# Editing a helical minibinder against a Moraxellaceae TPR repeat protein

Target, a TPR repeat protein from Moraxellaceae (possibly a single domain of it): MTFPNTSIIRKSTIFLAAAMLSFSAMAADFDQTQRLANQGDVDSQFNLGLMYSQGEGVRQDYSKARQWYEKAANQGSAEAQANLGYIYQYGEGVRQDYAKAREWYTKSANQGIAEAQFNLGVMYSQGEGVRQNRAIAKEWFGKACDNGDQGGCDNYRMLNQR

Starting design, a 74-residue minibinder: MTDEEVIAEDQAEVAEKEAQMKEAREQIAEVENSPGAGTPEGYRELRRLKTALAHKSAWVFLLNEDIAERKARL

The two are predicted to dock like this:
């Protein structure tokens, strides 16, 4: 069998081969992560949620990502709790629900996750899923700033100067 | 600075941020419609863009409230 002698077709053939090798390595990594997650390992449950969210080693599936994040979050994973907050805030694979987003972000923020602290500040500043409260928003933005979120620093300074 | 000058300066900053937010929304749509949307790289880019949008949205919301308050006192 002869392939057409063009750079586009040759590049496509090389790309497909590299993609197949990448999928094989990711599939082996996925199987190990799934086995450990099924055994209850919290870090593996979080990582499995990430793999489903990103389509890494498996076809992207937001519903399965959420289910694995819930298992990890219920075991106290602050990162999984932050990702559940994001999922409900943006409606990623579920209907948008600001009240649920706030509940998950609150748990994660109390564990020091800067992204969750920032987004909780946003929710209180704009009244998303909670009655608007600039004082509470300022507190959360300040904590996010202390944990390295520049948006937290910027909004804290605006609220503090006012 | 006069109240009018502060309002004008703040309105210019709002306009700048709103232009950046519009660009971010367009970039989000572009990534979502691309062949790479379901890949780790595409997901990471969407996450980055949405986070940046949230940062700007929070700033603009608060600044607009302050502009409105200052106008009401004039």
């Amino acid at each position: 069998m002869t392939f057409p002698n063009t750079s586009i077709i040759r590049k496509s053939t090389i790309f497909l081969a590299a993609a197949m090798l990448s999928f094989s390595a990711m599939a082996a990594d996925f199987d190990q992560t799934q086995r450990l997650a099924n055994q209850g390992d919290v870090d593996s449950q979080f990582n499995l949620g990430l793999m489903y969210s990103q389509g890494e080693g498996v076809r992207q599936d937001y519903s399965k990502a959420r289910q694995w994040y819930e298992k990890a979050a219920n075991q106290g994973s602050a990162e999984a709790q932050a990702n559940l907050g994001y999922i409900y805030q943006y409606g990623e694979g579920v209907r948008q629900d600001y009240a649920k987003a706030r509940e998950w972000y609150t748990k994660s923020a109390n564990q020091g996750i800067a992204e969750a602290q920032f987004n909780l500040g946003v929710m209180y500043s704009q009244g998303e899923g909670v009655r608007q409260n600039r004082a509470i928003a300022k507190e959360w933005f300040g904590k996010a700033c202390d944990n390295g979120d520049q948006g937290g620093c910027d909004n804290y300074r605006m609220l503090n100067q006012r | 600075m006069t109240d009018e000058e502060v309002i004008a300066e703040d309105q210019a900053e709002v306009a700048e941020k709103e232009a950046q937010m519009k660009e971010a929304r367009e970039q989000i749509a572009e990534v979502e419609n691309s062949p790479g949307a379901g890949t780790p790289e595409g997901y990471r880019e969407l996450r980055r863009l949405k986070t940046a949008l949230a940062h700007k949205s929070a700033w603009v919301f608060l600044l607009n409230e302050d502009i409105a308050e200052r106008k009401a006192r004039l």

The site ran across several of the target's helices and their connecting loops, and the binder met it with its second helix. At one end, binder P40 and Y43 lay against the region around target Q54, Y62 and E92. In the middle, binder R47, K50 and H55 faced a stretch containing target Y86, Y90, E115 and F118. At the far end, binder W59 and L62 covered a hydrophobic patch around target M158, bordered by target R134 and R162.

All structures and effects on binding described here came from computation, and none was measured. Each round made one edit to the parent, the best design up to that point, and was judged against it.

## The middle of the site

Round 1 was R47F. Binder R47 had hydrogen-bonded to target N83, lain against Y86 and formed a salt bridge with E115. The edit was disfavored by the calculation. The phenylalanine only rested against E115, and binder Y43 also lost its hold on target E92. A ring with no charge or hydrogen-bond donor was probably a poor partner for this polar spot. The starting design remained the parent.

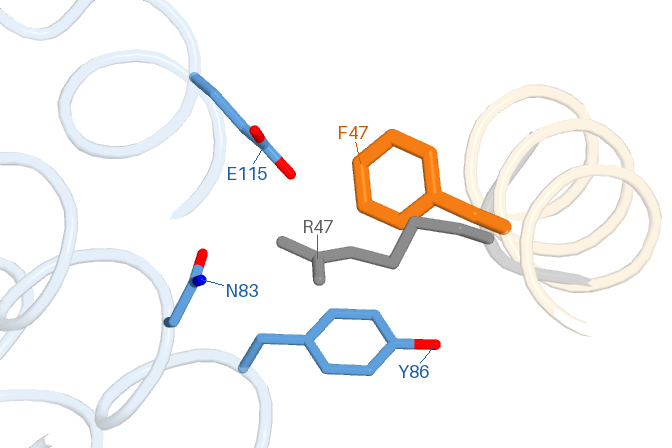
R47F beside target N83, Y86 and E115, with the old side chain in gray, the new one in orange and target residues in blue. The close-ups each come from a single predicted structure, whose polar contacts are dashed; only those that persist from model to model count as bonds in the text.

## The M158 patch and its rim

Round 2 tested L63P, at a binder leucine that only grazed target M158. Predicted binding was far weaker, and the edit was dropped. The model could no longer place the binder with confidence. So light a contact hardly accounted for the loss, and the likelier cause was the backbone: proline lacks the amide hydrogen a helix needs, and could have distorted the segment carrying binder W59 and L62.

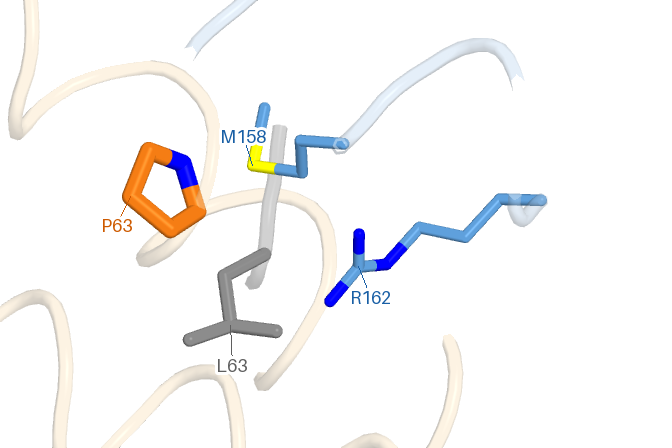
L63P with target M158 and R162.

Round 3 moved one residue back, to L62Y. Binder L62 had nestled against target N155, M158 and L159, with a backbone hydrogen bond to R134. The predicted effect was strongly negative, so leucine stayed. No reliable binding arrangement emerged from which to read new contacts. The long, rigid tyrosine may have been too large for the space that leucine filled, and its hydroxyl would have been costly to bury.

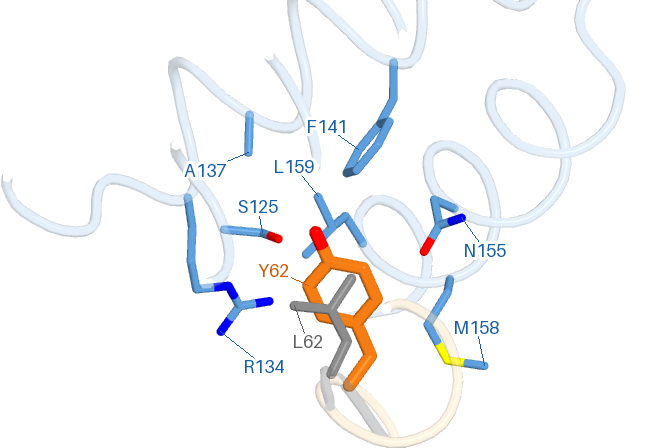
L62Y among target residues including R134, F141, N155, M158 and L159.

In round 4, F61I replaced a binder ring that lay against target Q126. Predicted binding was weaker, and the parent was kept. Isoleucine still touched Q126, but the salt bridge between binder D66 and target R134 disappeared. A flat aromatic face may have covered the glutamine better than a short, branched side chain could.

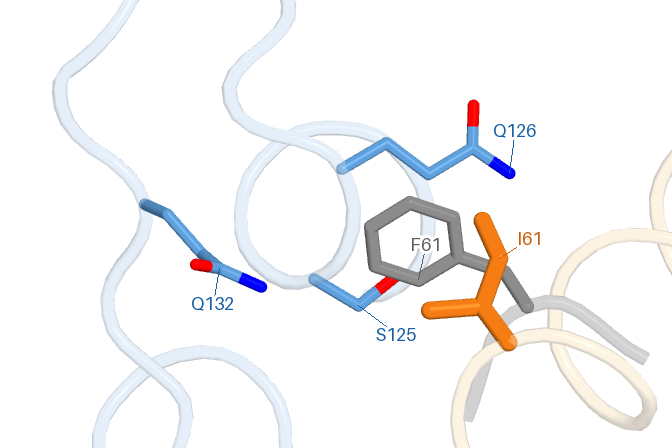
F61I near target S125, Q126 and Q132.

## The F118 surface and the arginine border

Round 5 introduced H55R, where the binder's histidine had contacted target F118 and G151. The calculation favored this edit, and it became part of the parent. Arginine kept the F118 contact and formed a salt bridge with target D149. Elsewhere, binder W59 picked up target N155 and binder E65 paired with R162, while binder D66 lost its salt bridge to R134 and its packing against R162. Arginine probably suited the position because it could lie along the aromatic ring and still deliver a positive charge to the acidic loop residue.

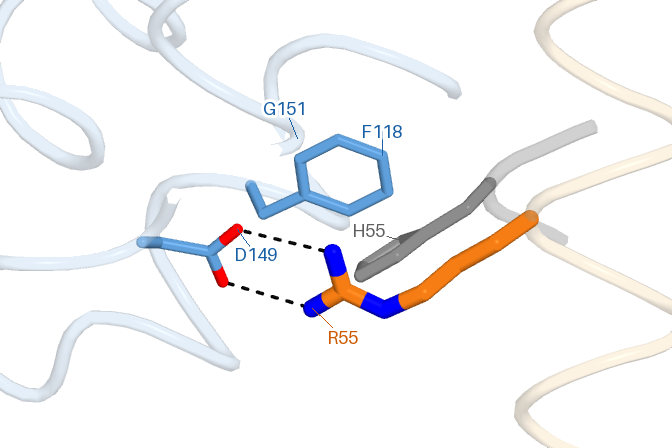
H55R with target F118, D149 and G151.

Round 6 was E69D, which shortened a binder acid that formed a salt bridge with target R162 in the new parent. Predicted binding was essentially unchanged, and the edit was not kept. Aspartate paired with both R134 and R162. The added pairing brought no clear advantage, perhaps because exposed salt bridges between flexible side chains compete with water and readily trade partners.

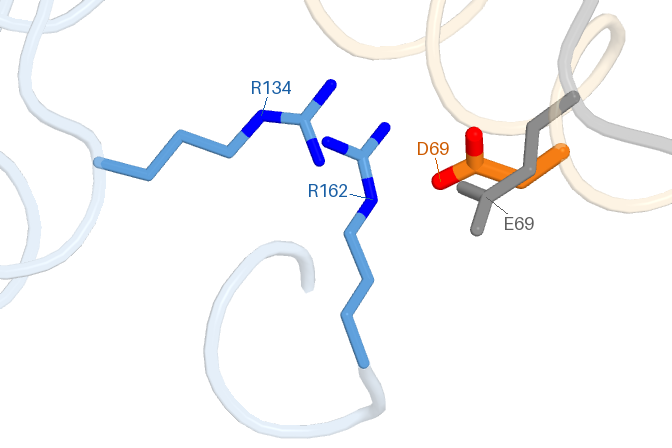
E69D with target R134 and R162.

## The Y62 and E92 end

Round 7 made the edit Y43L. The binder's tyrosine had fitted against target S53, Q54, Y62 and E92, and hydrogen-bonded to E92. The predicted effect was negative, so tyrosine was retained. Leucine touched only target Q54 and Q60, and binder P40 came away from G55. A new salt bridge from binder R44 to target E56 did not make up the difference. Tyrosine seemed to offer both broad coverage and a hydroxyl for E92, though this edit removed the two together and could not show which mattered more.

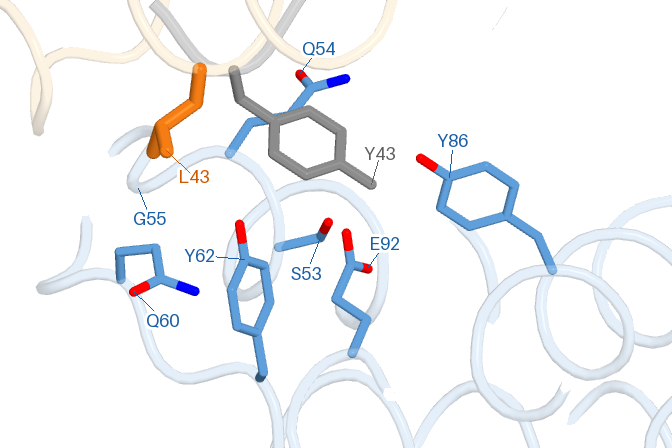
Y43L with target residues including S53, Q54, Q60, Y62 and E92.

## The Y86 region and the edge of M158

Round 8 returned to binder position 47 with R47L. In this parent, the arginine hydrogen-bonded to target N83 and leaned on Y86, without the earlier salt bridge to E115. Predicted binding weakened, and the edit was discarded. Leucine preserved the Y86 contact but lost the hydrogen bond, and although binder R55 gained a salt bridge with E115, binder Y43 again let go of target E92. Both hydrophobic replacements had now disturbed that neighboring contact, suggesting that position 47 helped to seat this end of the helix.

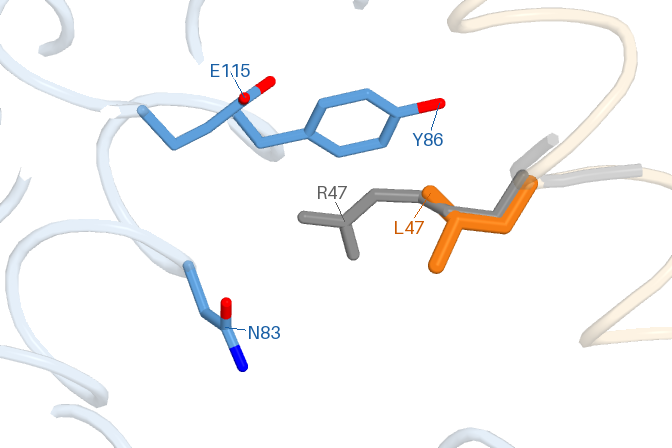
R47L with target N83, Y86 and E115.

Round 9 tried L63K, at the binder leucine that now rested against target M158. The calculation was indifferent to the change, and the parent stood. Lysine also lay against M158, presumably through its hydrocarbon stem, while binder W59 lost contact with target D154 and N155. Tolerance of a charged residue supported the view that proline had harmed the helix in round 2, and that leucine itself was dispensable.

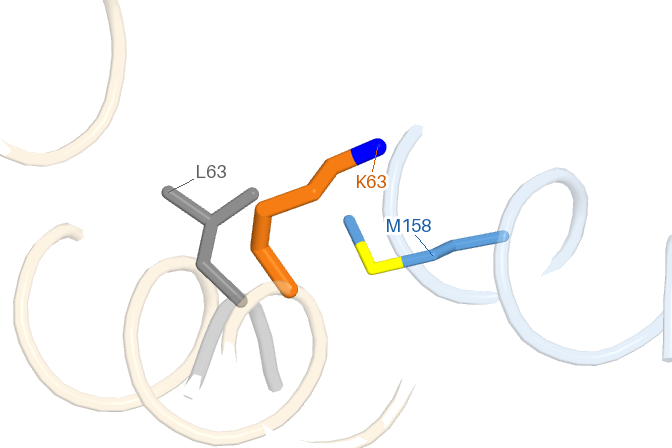
L63K next to target M158.

Round 10 was R47K, again replacing the binder arginine that contacted target N83 and Y86. The predicted effect was neutral, and arginine was carried on. Lysine kept the Y86 contact without the hydrogen bond to N83. That bond therefore looked unnecessary, since lysine did without it at no clear cost. What arginine and lysine shared, and phenylalanine and leucine lacked, was a long, flexible chain ending in a positive charge, a plausible match for the nearby target E115.

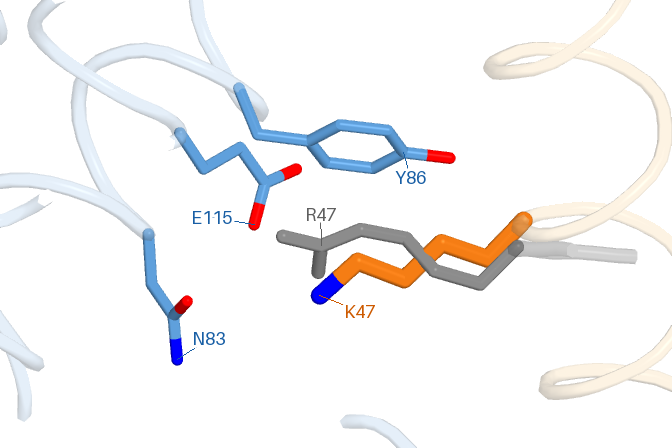
R47K with target N83, Y86 and E115.

## The binder's first helix

Round 11 tested D10H, at a binder aspartate with no persistent contact to the target. Predicted binding was stronger, and the edit joined H55R in the parent. The histidine only brushed target M158, and binder D66 also came to rest against that methionine. These small changes did not fully explain the gain. Removing a negative charge may have helped the neighboring binder residues settle, but that remained a guess.

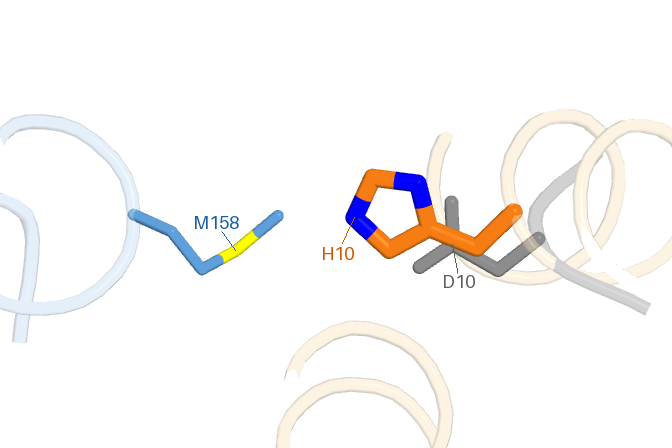
D10H near target M158.

Round 12 was Q20K, at another first-helix position that had no lasting contact with the target. It was neither favored nor disfavored by the calculation, and was left out. Lysine found no partner on the target either, and the position was probably too distant for the added charge to matter.

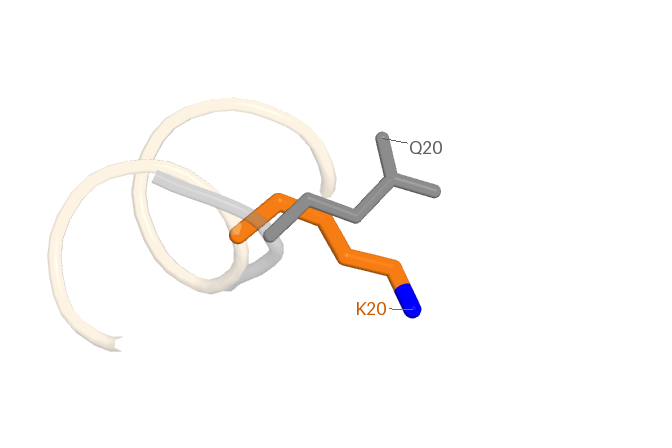
Q20K, with no target residue close enough to be drawn.

## The surface between Y90 and V122

In round 13, A54Y put a large side chain where the binder's alanine had made only a glancing contact with target Y90. The predicted effect was positive, and the parent now carried D10H/A54Y/H55R. Tyrosine lay against target Q89, V122 and E128 and hydrogen-bonded to E128. It appeared to fill room that alanine had left empty, with its ring covering the valine and its hydroxyl meeting an acid. The same residue type had been strongly disfavored at position 62, so the value of bulk likely depended on the space available.

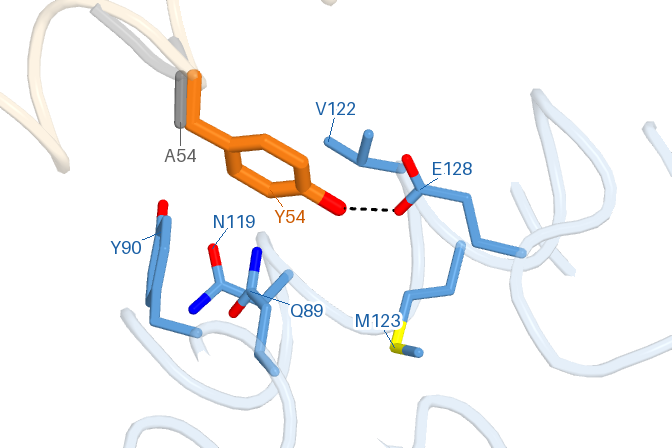
A54Y with target residues including Q89, Y90, V122 and E128.

## The L159 patch and its polar neighbors

Round 14 examined L62I, at the binder leucine set against target N155, M158 and L159. Predicted binding stayed about level, and leucine was kept. Isoleucine held on to M158 and L159 but no longer touched N155. Taken with L62Y, this suggested that the patch accepted an aliphatic side chain of leucine's size, with some latitude in branching.

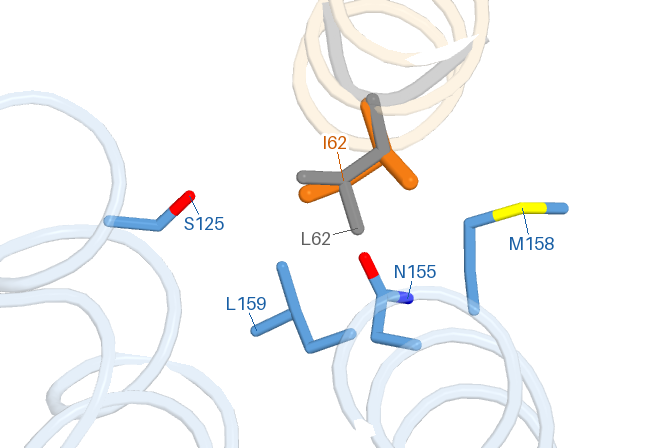
L62I with target S125, N155, M158 and L159.

Round 15 reversed a charge with E65R, where the binder's glutamate had formed a salt bridge with target R134. The calculation showed no appreciable difference, and the parent was unchanged. The arginine made no sustained contact with the target. It could presumably turn toward solvent and avoid R134, and the lost salt bridge seemed to have contributed little.

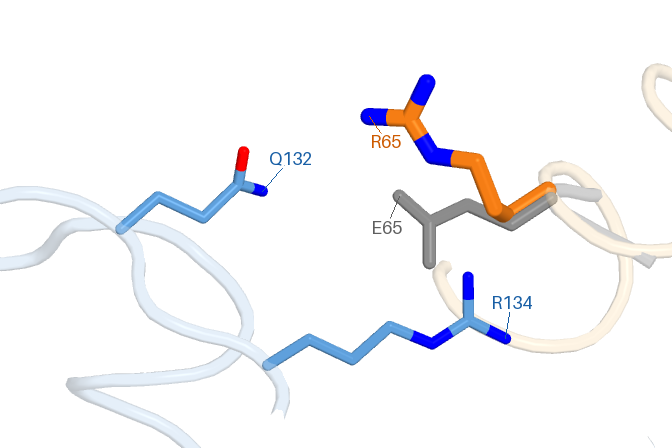
E65R near target Q132 and R134.

Round 16 was F61Y, adding a hydroxyl to the binder ring that rested on target Q126. The predicted effect was negligible, so phenylalanine stayed. Tyrosine retained the Q126 contact and added a hydrogen bond to target Q132, which may merely have replaced a bond to water. Since both aromatic residues served and isoleucine had been disfavored, the ring appeared to be the useful feature.

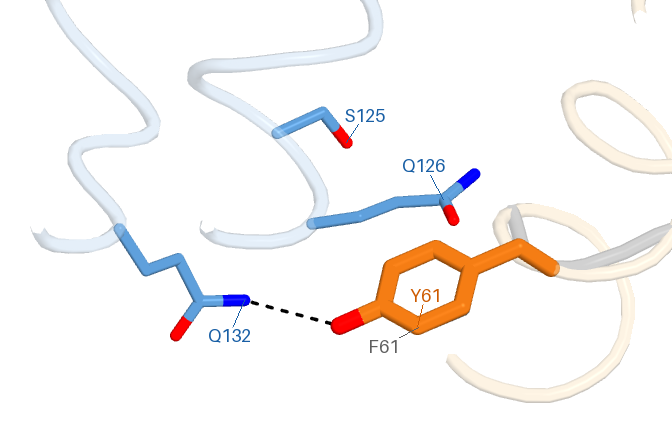
F61Y with target S125, Q126 and Q132.

## The whole interface

The best design overall was the parent established in round 13, carrying D10H/A54Y/H55R. Its predicted binding was much stronger than that of the starting design, and its interface was modelled with confidence.

Final design: MTDEEVIAEHQAEVAEKEAQMKEAREQIAEVENSPGAGTPEGYRELRRLKTALYRKSAWVFLLNEDIAERKARL

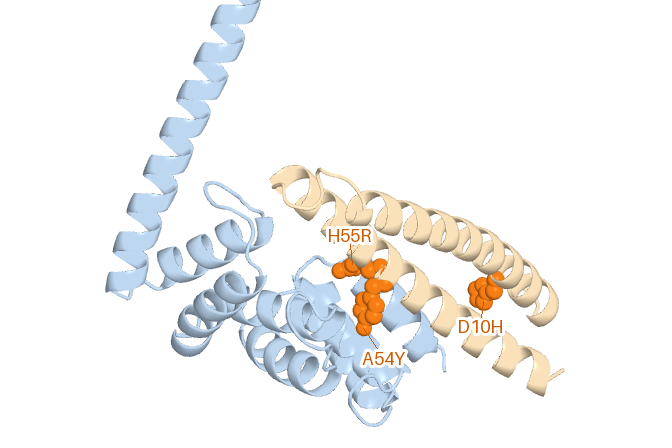
The final complex, with the target in pale blue, the binder in pale orange and the side chains that differ from the start as orange spheres.

The predictions favored an unbroken binder helix with well-fitted side chains along the length of the site. Tyrosine was preferred at binder position 43, against target Y62 and E92, and at 54, between target V122 and E128. Position 47 called for a long, positive side chain beside target Y86, either arginine or lysine, and 55 favored an arginine spanning target F118 and D149. Position 61 suited an aromatic ring over target Q126, and 62 a leucine or isoleucine against target M158 and L159. Histidine was favored over aspartate at 10, for unclear reasons. Binder P40, K50 and W59 contacted the target in both the starting and final designs but were never varied.

The predictions argued against proline at binder position 63, tyrosine at 62, hydrophobic replacements at 47, and trading the rings at 43 or 61 for aliphatic side chains. Adding or removing exposed polar contacts with target Q132 and R134 made little computed difference. The clearest predicted gains came from side chains that both covered a nonpolar part of the target and reached an acidic residue beside it.